# Supplementary Note: Stepwise Edits to a Minibinder for a TaqI-like C-terminal Specificity Domain

The target was a bacterial TaqI-like C-terminal specificity domain-containing protein.

Target sequence: MIRRRGIRVQYICGLLNSKLLDFYFKIVTTTFNSGYFAANKQYVEKLPIRTINFSDPADVARHDRMVALVQSMLTLHKQSAAARLPDEKERITRQIQTTDRQIDKLVYQLYNLTPAEIAIVEGSS

Starting binder sequence: QESLAEKFAKMSKEEQRKLFKKRFPDISDEDFELFLELFKFYLKSGGKGYKNFDGLFYLLFKDQ

In silico complex, binder last:
Amino acid sequence: MIRRRGIRVQYICGLLNSKLLDFYFKIVTTTFNSGYFAANKQYVEKLPIRTINFSDPADVARHDRMVALVQSMLTLHKQSAAARLPDEKERITRQIQTTDRQIDKLVYQLYNLTPAEIAIVEGSS
Amino acid sequence: QESLAEKFAKMSKEEQRKLFKKRFPDISDEDFELFLELFKFYLKSGGKGYKNFDGLFYLLFKDQ
């Protein structure tokens, strides 16, 4: 079974549910002032879903790592919903938090954020 | 006013597929179905399990 080389939906979901893109889209979606909306629309159009260079093995590895992290998140959320014991739910919650931090770190790398920009994104959440 | 998530949810599955493939032409049917599972989870949880999909719907609908 050979998959076509293309961006997976897990990669898209990982980006869009990261702190970086959540921060970005919250600014865009909560602005109702027409002048402010025009500036935010221009900004949204400049931060697209980051494409993957499938000719570059390092870039493919970043894509594949994101896919794996998001698949883990789906599994963890299903396990959390099925868990009945508070201690079990707490352990799964910690695993979700760790995986979520790993996704955010990878997104910062994918978009080449500086430490100062990371601090802004994380301080706004 | 109807949210973009509500607008998407009211569309038929075939309309949803066409909208998604217009933005992501290489998406497999398997990955489209996985997205629908994620979206149902998001709606059912009220957003508490995953952050949100508002940015995705903005991107999907902006070229319509």

Every structure and every statement about binding in this note was computed, not measured.

## Step 1: leucine 38 to methionine

The starting design served as the first reference. Leucine 38 of the binder, in its third helix, was replaced by methionine. The starting design had no reliable predicted placement on the target, so the contacts of the old leucine could not be described. Flag on leucine 38 to methionine: possible affinity gain, predicted to be large. The edited binder became the reference. Its methionine packed against target residues Cys13 and Leu74, both in helices. Methionine is greasy like leucine but longer and more flexible, which may have helped it settle against this nonpolar surface.

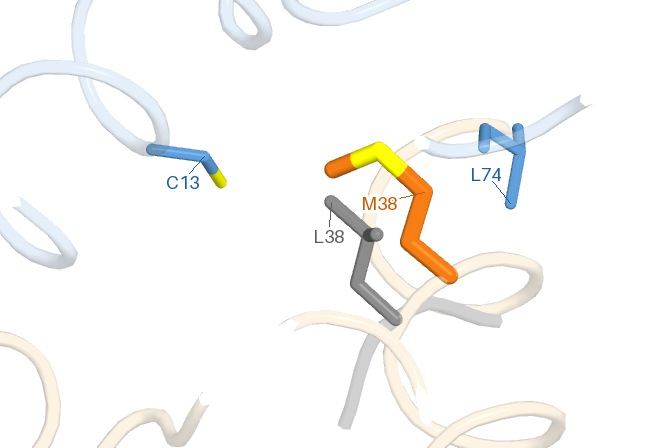
Close-up of leucine 38 to methionine with target residues Cys13 and Leu74; the old side chain is gray, the new one orange and the target's residues blue. The close-ups each come from a single predicted structure, whose polar contacts are dashed; only those that persist from model to model count as bonds in the text.

## Step 2: aspartate 31 to glutamate

Aspartate 31, in the binder's third helix, was changed to glutamate. In the reference it packed on target Arg8 and Val9, formed a salt bridge with Arg8, and used its side chain to hydrogen-bond the backbone of Val9. Following aspartate 31 to glutamate, the predicted affinity of the binder for the target, with the reference for comparison, decreased sharply. The reference was kept. The variant gave no dependable pose, so no new contacts could be read. Glutamate carries the same charge on a longer side chain, so the likely problem was length: charge alone did not seem to be enough here.

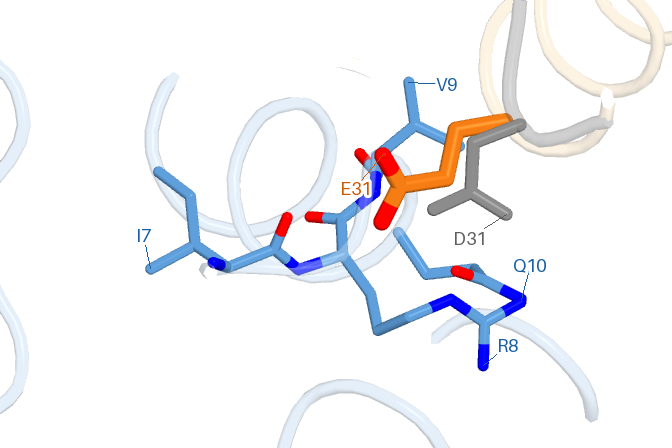
Close-up of aspartate 31 to glutamate, with the variant laid onto the earlier design's pose and target residues Ile7, Arg8, Val9 and Gln10 drawn.

## Step 3: arginine 23 to lysine, asparagine 52 to phenylalanine, phenylalanine 57 to leucine

Three binder residues were edited together. Arginine 23, in the second helix, had only grazed target Ile49. Asparagine 52, in the fourth helix, had made a hydrogen bond to target Asn17 through its backbone. Phenylalanine 57, also in the fourth helix, had no lasting target contact. Engineered into the reference, the triple edit was predicted to loosen binding to the target, and it was set aside. Phenylalanine 52 packed on target Cys13, Leu16 and Asn17, while lysine 23 and leucine 57 made no steady contact. The added aromatic contact evidently did not compensate for whatever was lost, and the three edits could not be separated.

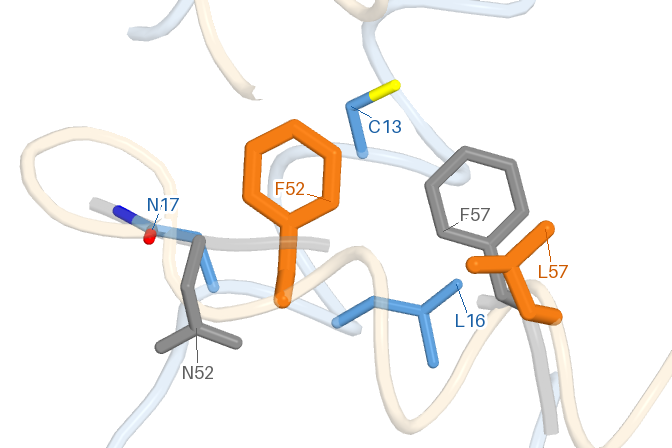
Close-up of asparagine 52 to phenylalanine and phenylalanine 57 to leucine, with target residues Cys13, Leu16 and Asn17.

## Step 4: tyrosine 50 to leucine

Tyrosine 50, in the loop before the binder's fourth helix, was changed to leucine. The tyrosine had packed on target Asn17, Met73 and His77. Regarding the target, the tyrosine 50 to leucine variant was predicted to be about as good a binder as the reference, which stayed in place. Leucine 50 kept only the packing on Met73. Since leucine is also greasy, it probably preserved the nonpolar part of the contact, and the ring seemed dispensable in this setting.

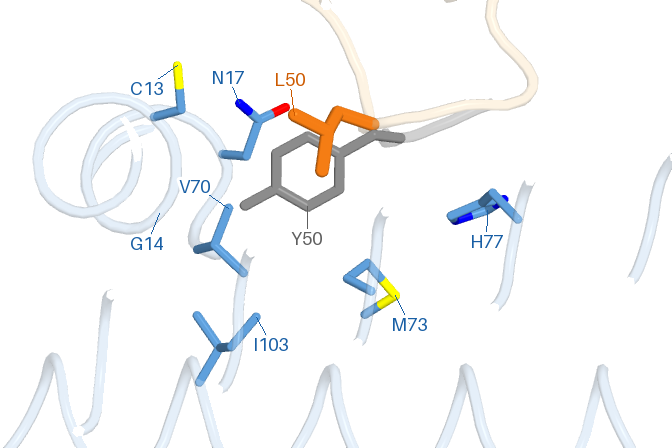
Close-up of tyrosine 50 to leucine, with target residues including Asn17, Met73 and His77.

## Step 5: lysine 62 to arginine

Lysine 62, near the end of the binder's fourth helix, was exchanged for arginine. The lysine had come only faintly into contact with target Glu45. Summary for lysine 62 to arginine: a neutral change, by prediction. The reference was unchanged. Arginine 62 held no steady contact with the target. Both side chains are positively charged, and the original touch was slight, so little was probably at stake.

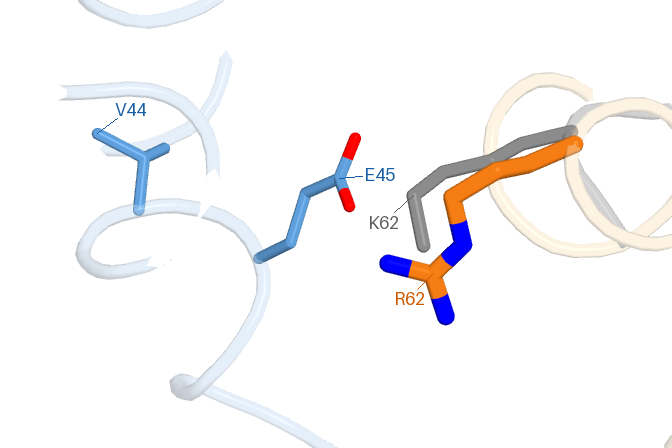
Close-up of lysine 62 to arginine, with target residues Val44 and Glu45.

## Step 6: asparagine 52 to tryptophan

Asparagine 52 was edited again, this time alone and to tryptophan. Its contact in the reference was the backbone hydrogen bond to target Asn17. With asparagine 52 to tryptophan introduced, the predicted verdict for binding was impairment, and the edit was not carried forward. Tryptophan 52 kept the backbone hydrogen bond and packed on target Cys13, Asn17, Val70 and Met73. Elsewhere, binder Phe24 lost its packing on target Ile49. The large aromatic group may have been too bulky to fit without disturbing the rest of the interface.

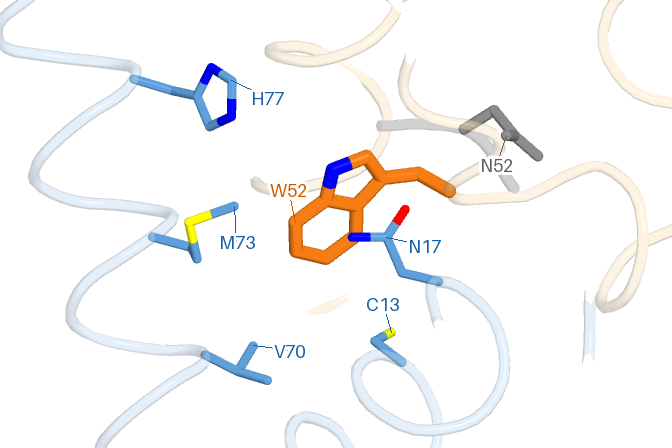
Close-up of asparagine 52 to tryptophan, with target residues Cys13, Asn17, Val70, Met73 and His77.

## Step 7: phenylalanine 53 to leucine

Phenylalanine 53, in the binder's fourth helix, was replaced by leucine. The ring had only light contact with target Cys13 and Asn17. Flag on phenylalanine 53 to leucine: possible affinity loss, as predicted. The reference remained as it was. Leucine 53 made the same light contacts, while binder Phe24 again lost its packing on target Ile49. The direct contacts at position 53 do not explain the result; the smaller, nonaromatic side chain may have supported the binder's own structure less well.

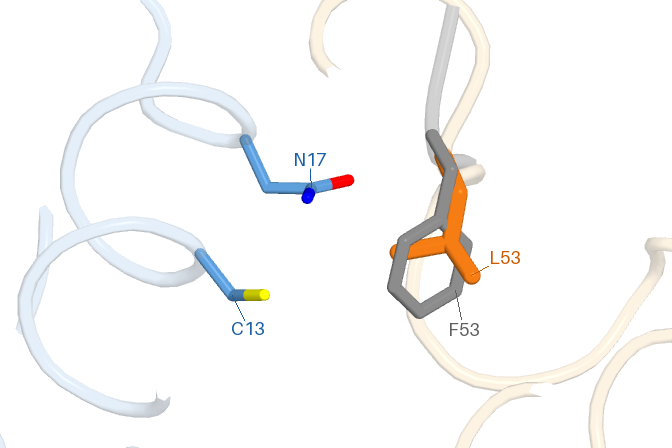
Close-up of phenylalanine 53 to leucine, with target residues Cys13 and Asn17.

## Step 8: phenylalanine 24 to valine, lysine 48 to leucine, phenylalanine 53 to leucine

The leucine at position 53 was tried again, now with two loop edits in the binder. Phenylalanine 24 had packed on target Ile12 and Ile49, lysine 48 had brushed target His77, and phenylalanine 53 had lightly touched Cys13 and Asn17. Following this triple edit, predicted affinity for the target decreased greatly relative to the reference, which was retained. No trustworthy pose emerged from which to read contacts. The drop was larger than for leucine 53 alone, so the other two edits probably contributed. Valine's smaller greasy surface is one possible cause, but it was not isolated from the change at lysine 48.

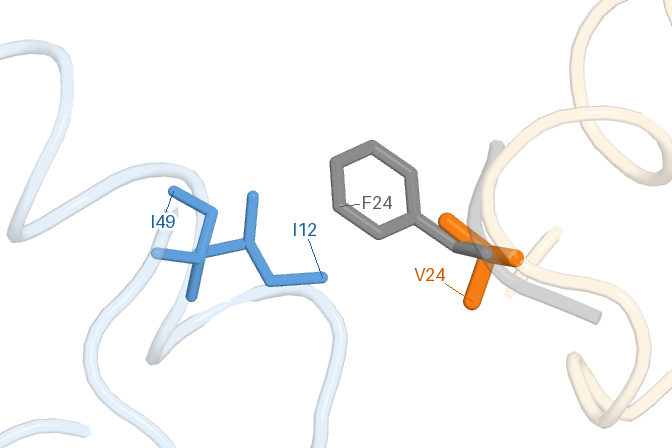
Close-up of phenylalanine 24 to valine, with target residues Ile12 and Ile49.

## Step 9: aspartate 31 to glutamine

Aspartate 31 was next changed to glutamine. As before, the aspartate packed on target Arg8 and Val9, paired its charge with Arg8, and hydrogen-bonded the backbone of Val9 through its side chain. Engineered into the reference, aspartate 31 to glutamine was predicted to loosen binding to the target severely. It was discarded. The variant had no well-defined pose. Glutamine is both longer than aspartate and uncharged, so it could not replace the salt bridge, which fits the loss.

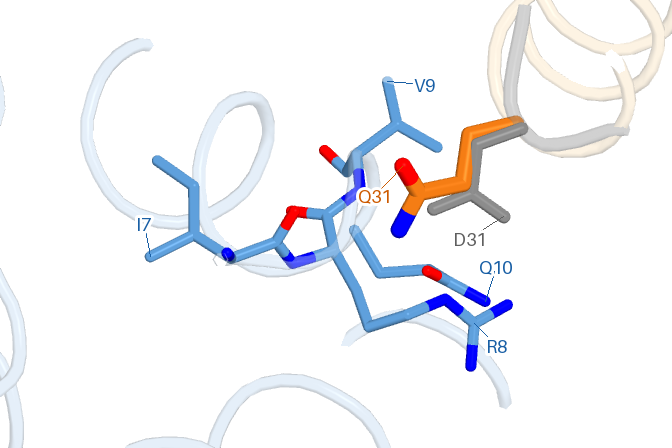
Close-up of aspartate 31 to glutamine, with the variant laid onto the earlier design's pose and target residues Ile7, Arg8, Val9 and Gln10 drawn.

## Step 10: glycine 55 to asparagine

Glycine 55, in the binder's fourth helix, was changed to asparagine. The glycine had made only slight contact with target Leu16 and Phe25. Regarding the target, the glycine 55 to asparagine variant was predicted to be a better binder than the reference, and it became the new one. The side chain of asparagine 55 hydrogen-bonded the backbone of Leu16 and packed on Leu16 and Phe25. Phe24 of the binder lost its packing on target Ile49. Glycine has no side chain to offer, so the new polar contact plausibly accounts for the gain.

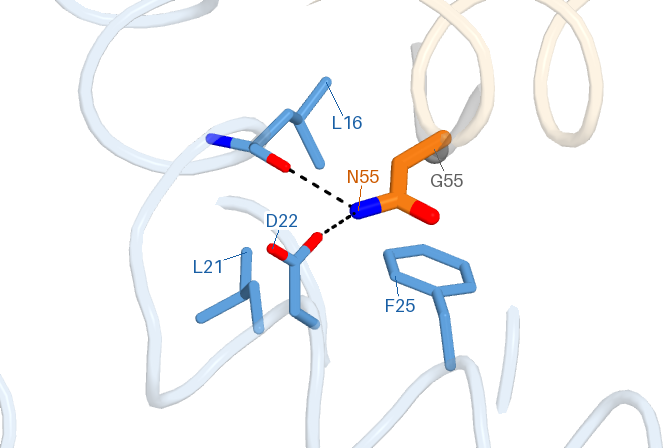
Close-up of glycine 55 to asparagine, with target residues Leu16, Leu21, Asp22 and Phe25.

## Step 11: serine 45 to glutamine

Serine 45, at the far end of the binder's third helix, was replaced by glutamine. The serine had no steady contact with the target. Summary for serine 45 to glutamine: a neutral change, by prediction. The reference stayed the same. The longer glutamine reached target Ala81, but only lightly. A glancing touch on a small alanine probably offers little to gain.

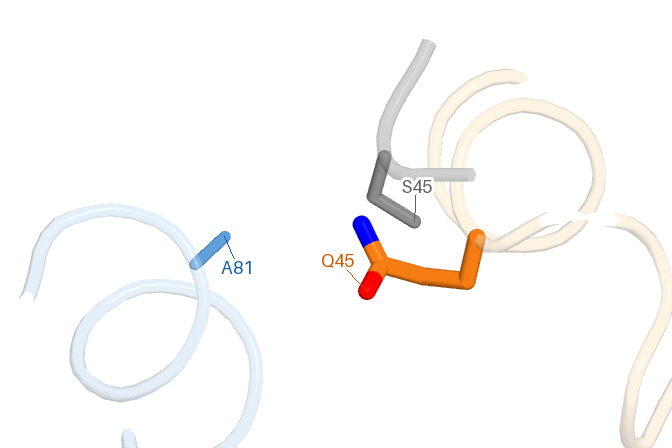
Close-up of serine 45 to glutamine, with target residue Ala81.

## Step 12: asparagine 52 to phenylalanine

Phenylalanine was tried alone at position 52, now in the reference containing asparagine 55. Asparagine 52 still made its backbone hydrogen bond to target Asn17. With asparagine 52 to phenylalanine introduced, the predicted verdict for binding was impairment, so the reference was kept. Phenylalanine 52 packed on Cys13, Leu16 and Asn17. In exchange, binder Tyr50 lost its packing on target Asn17 and Met73, and binder Lys51 lost its salt bridge with target Asp100. The greasy contact probably came at the expense of these neighbors.

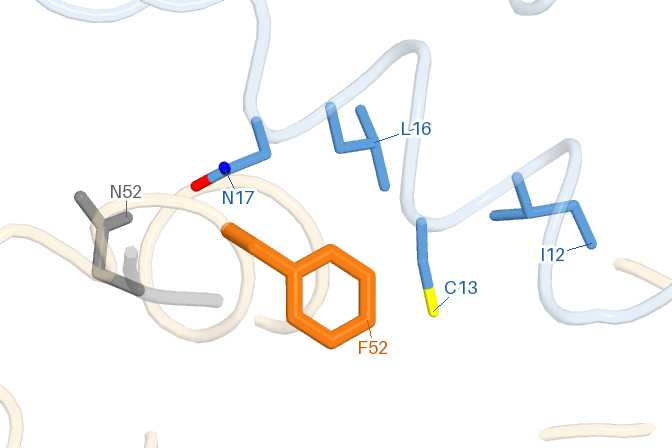
Close-up of asparagine 52 to phenylalanine, with the old binder laid onto the new pose and target residues Ile12, Cys13, Leu16 and Asn17 drawn.

## Step 13: serine 45 to glutamine, asparagine 52 to phenylalanine, aspartate 54 to proline

The two preceding edits were combined with aspartate 54 to proline, in the binder's fourth helix. Serine 45 and aspartate 54 had no steady target contact, and asparagine 52 had its backbone hydrogen bond to Asn17. Flag on this triple edit: possible affinity gain, predicted to be large. All three edits were carried into the new reference. Phenylalanine 52 now packed on target Cys13, Leu16, Asn17, Met73 and Leu74. Glutamine 45 grazed Ala81, and proline 54 touched nothing steadily. Binder Met38 gained packing on Val9; Tyr50 exchanged its packing on Asn17 and Met73 for packing on His77 and a side-chain hydrogen bond to the backbone of Leu74. Phe20 no longer packed firmly on Val9. Because the other two edits had not helped singly, the gain seems to need proline 54 or the combination. Proline stiffens the backbone, which may have favored this arrangement, but it had not been tested alone.

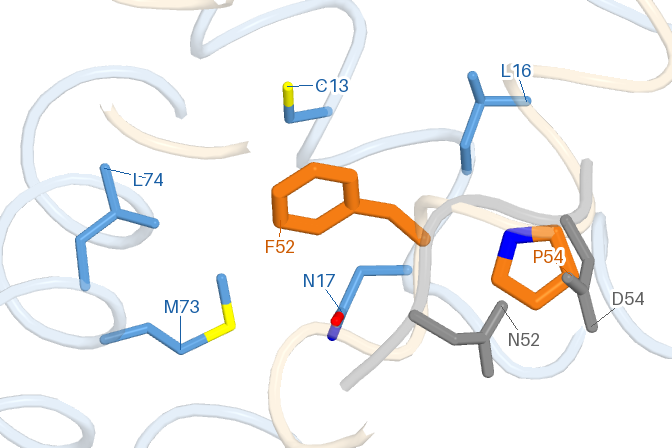
Close-up of asparagine 52 to phenylalanine and aspartate 54 to proline, with the old binder laid onto the new pose and target residues Cys13, Leu16, Asn17, Met73 and Leu74 drawn.

## Step 14: phenylalanine 20 to aspartate

Phenylalanine 20, in the binder's second helix, was changed to aspartate. It had been in slight contact with target Val9. Following phenylalanine 20 to aspartate, the predicted affinity of the binder for the target decreased drastically against the reference, which was left unaltered. The variant's placement was too uncertain to show contacts. Such a light touch hardly explains so large a loss; a charge replacing a greasy ring may instead have upset the binder's own packing.

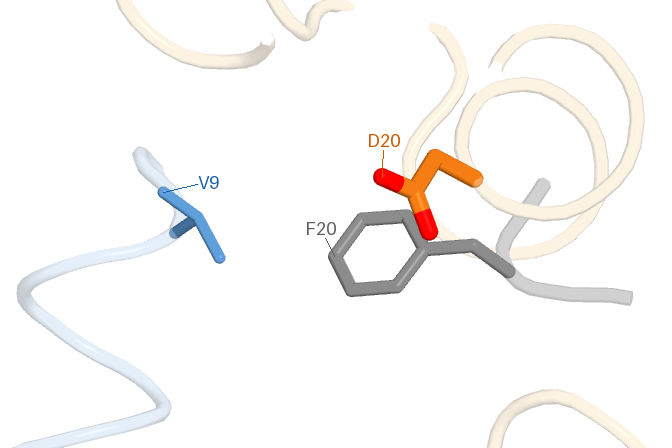
Close-up of phenylalanine 20 to aspartate, with target residue Val9.

## Step 15: phenylalanine 24 to histidine, aspartate 31 to tyrosine, glutamate 37 to aspartate

Three binder residues changed together. Phenylalanine 24 had packed on target Ile12. Aspartate 31 had its packing, salt bridge and hydrogen bond at Arg8 and Val9. Glutamate 37, in the third helix, had no steady target contact. Engineered into the reference, the triple edit was predicted to loosen binding to the target very strongly, and it was dropped. No confident arrangement resulted. Tyrosine cannot supply aspartate's negative charge to Arg8, a likely contributor, although the separate effects of the three edits remain unknown.

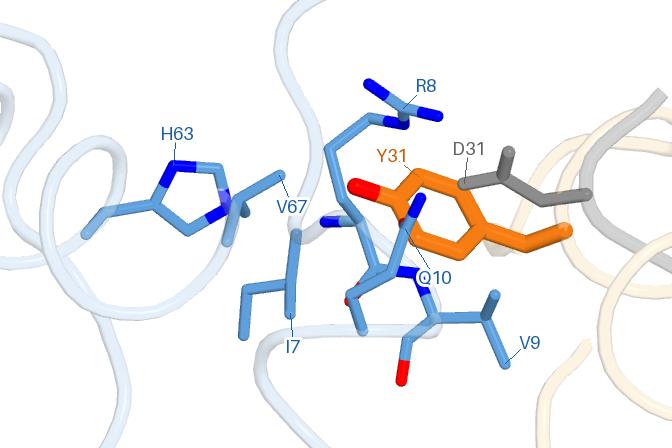
Close-up of aspartate 31 to tyrosine, with the variant laid onto the earlier design's pose and target residues including Arg8, Val9 and Gln10 drawn.

## Step 16: glutamate 37 to serine

Glutamate 37 was then changed alone, to serine. It had no steady contact with the target. Regarding the target, the glutamate 37 to serine variant was predicted to be about as good a binder as the reference, which was not replaced. Serine 37 made no steady contact either. With no interaction gained or lost at this position, the charge appears to matter little.

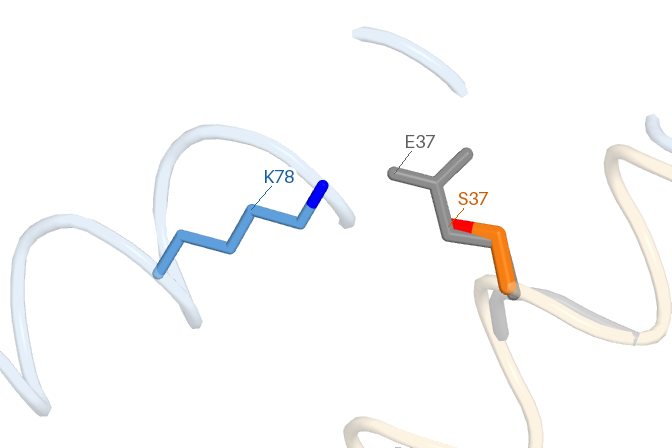
Close-up of glutamate 37 to serine, with target residue Lys78.

## Step 17: aspartate 26 to glutamate, tyrosine 50 to leucine, tyrosine 58 to phenylalanine

Aspartate 26, in a binder loop, had no steady target contact. Tyrosine 50 hydrogen-bonded the backbone of target Leu74 through its side chain and packed on Leu74 and His77. Tyrosine 58, in the fourth helix, packed on Phe25 and Val28. Summary for the triple edit: a neutral change, by prediction. The reference held. Glutamate 26 lightly touched Ile7, leucine 50 still packed on Leu74 and His77, and phenylalanine 58 kept both of its contacts. Binder Phe35 gained packing on Val9, while Met38 lost Val9 and Cys13, and Phe52 lost Met73. Retained greasy contacts may explain why losing two tyrosine hydroxyls cost so little.

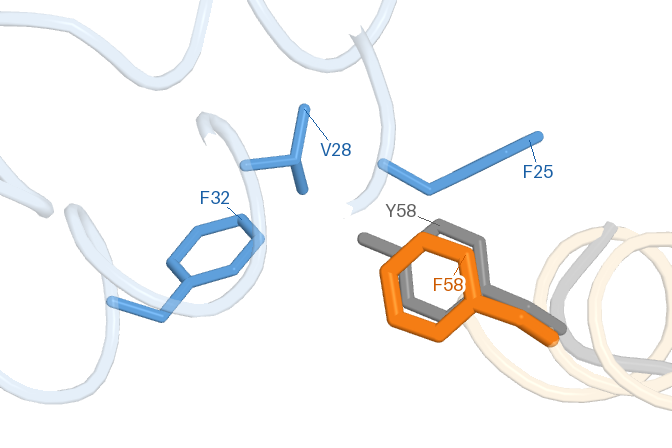
Close-up of tyrosine 58 to phenylalanine, with target residues Phe25, Val28 and Phe32.

## Step 18: tyrosine 50 to phenylalanine, phenylalanine 52 to methionine, leucine 56 to isoleucine

Tyrosine 50 had the contacts with Leu74 and His77 just described. Phenylalanine 52 packed on Cys13, Leu16, Asn17, Met73 and Leu74, and leucine 56, in the fourth helix, packed on Leu16. With these three edits introduced together, the predicted verdict for binding was impairment, and none was retained. Phenylalanine 50 packed only on His77. Methionine 52 lost Met73 and Leu74 but gained a backbone hydrogen bond to Asn17, and isoleucine 56 still packed on Leu16. Binder Lys51 gave up its salt bridge with Asp100 for contacts with Asn17 and Asp22; Phe35 gained packing on Val9 as Met38 lost it. The smaller nonpolar contact at position 52 is a plausible contributor, not a proven cause.

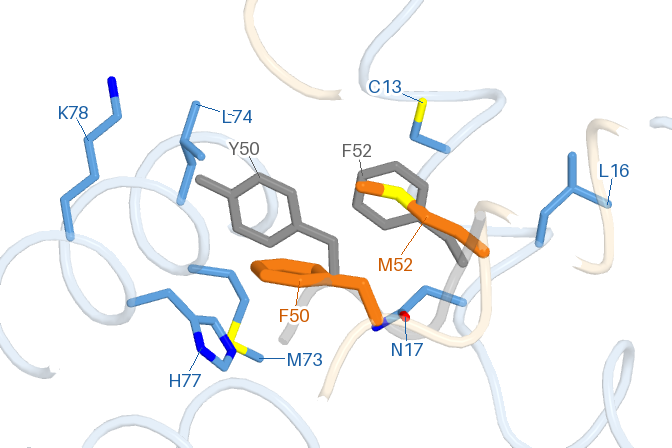
Close-up of tyrosine 50 to phenylalanine and phenylalanine 52 to methionine, with target residues including Cys13, Leu16, Asn17, Met73, Leu74 and His77.

## Step 19: methionine 38 to isoleucine, phenylalanine 41 to arginine, lysine 51 to leucine

Methionine 38 packed on target Val9, Cys13 and Leu74. Phenylalanine 41, also in the third helix, packed on His77, Lys78 and Ala81. Lysine 51, in the loop before the fourth helix, packed on Asn17 and formed a salt bridge with Asp100. Flag on this triple edit: possible affinity loss, predicted to be large. The reference was preserved. Isoleucine 38 kept only Leu74, arginine 41 had no steady contact, and leucine 51 packed on Cys13, Asn17 and Leu74 without the salt bridge. Tyr50 of the binder also lost its contacts with Leu74. Losing a greasy ring and a charge pair together probably hurt, though the edits were not separated.

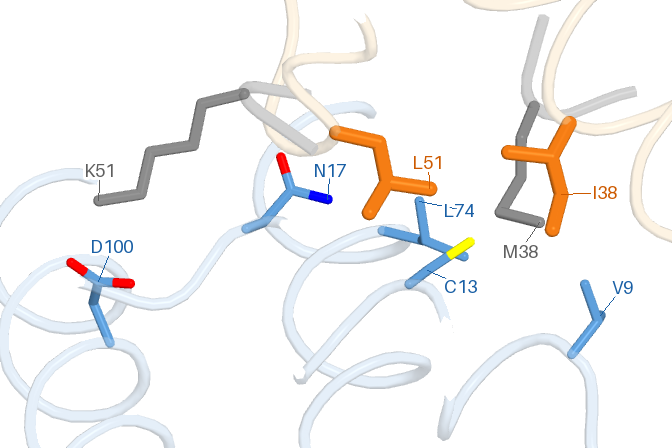
Close-up of methionine 38 to isoleucine and lysine 51 to leucine, with target residues Val9, Cys13, Asn17, Leu74 and Asp100.

## Final design and what this target wants from a binder

The best-ranked design was the reference established in step 13. It combined methionine 38, glutamine 45, phenylalanine 52, proline 54 and asparagine 55, and its predicted binding was far better than that of the starting design.

Final binder sequence: QESLAEKFAKMSKEEQRKLFKKRFPDISDEDFELFLEMFKFYLKQGGKGYKFFPNLFYLLFKDQ

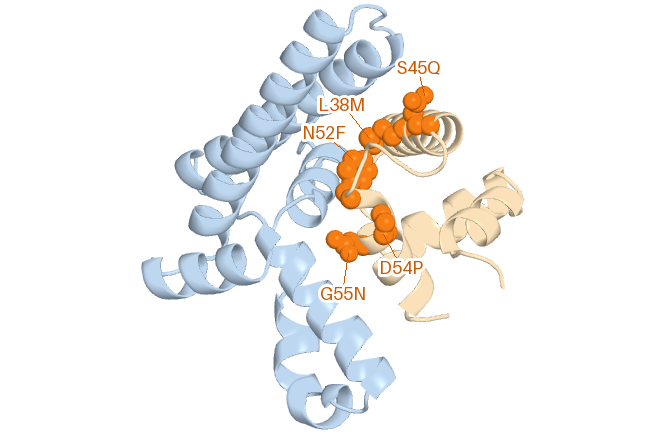
The whole final complex, with the target pale blue, the binder pale orange, and the side chains that differ from the start shown as orange spheres.

The predictions favor a mostly greasy binder surface against the target's helices, with a few well-placed polar contacts. Position 31 is the clearest requirement: it favors aspartate, short and negatively charged, facing Arg8 and Val9. Glutamate and glutamine each failed alone, and tyrosine failed in company. Position 55 favors asparagine over glycine, with its side chain bonded to the backbone of Leu16.

Position 38 favors methionine over leucine; isoleucine appeared only in a losing combination. Position 52 depends on its surroundings. Phenylalanine was favored alongside glutamine 45 and proline 54, but phenylalanine or tryptophan alone in place of asparagine was not. Phenylalanine is also favored at position 53 over leucine, and at position 20 over aspartate, even though both touch the target only lightly.

Position 50 tolerates leucine, so its tyrosine hydrogen bond appears optional. Single edits at positions 37, 45 and 62 also changed little. Phenylalanines 24 and 41 and lysine 51 make sensible contacts and are worth keeping, but their replacements were tested only in groups. Binder residues Ile27, Leu34, Leu56 and Leu59 complete the greasy interface in the final model; of these, only Leu56 was edited, and not alone.

The predictions advise against altering aspartate 31, placing a charge at position 20, or judging an edit by its new contacts alone: several variants gained packing at the edited position yet ranked worse overall.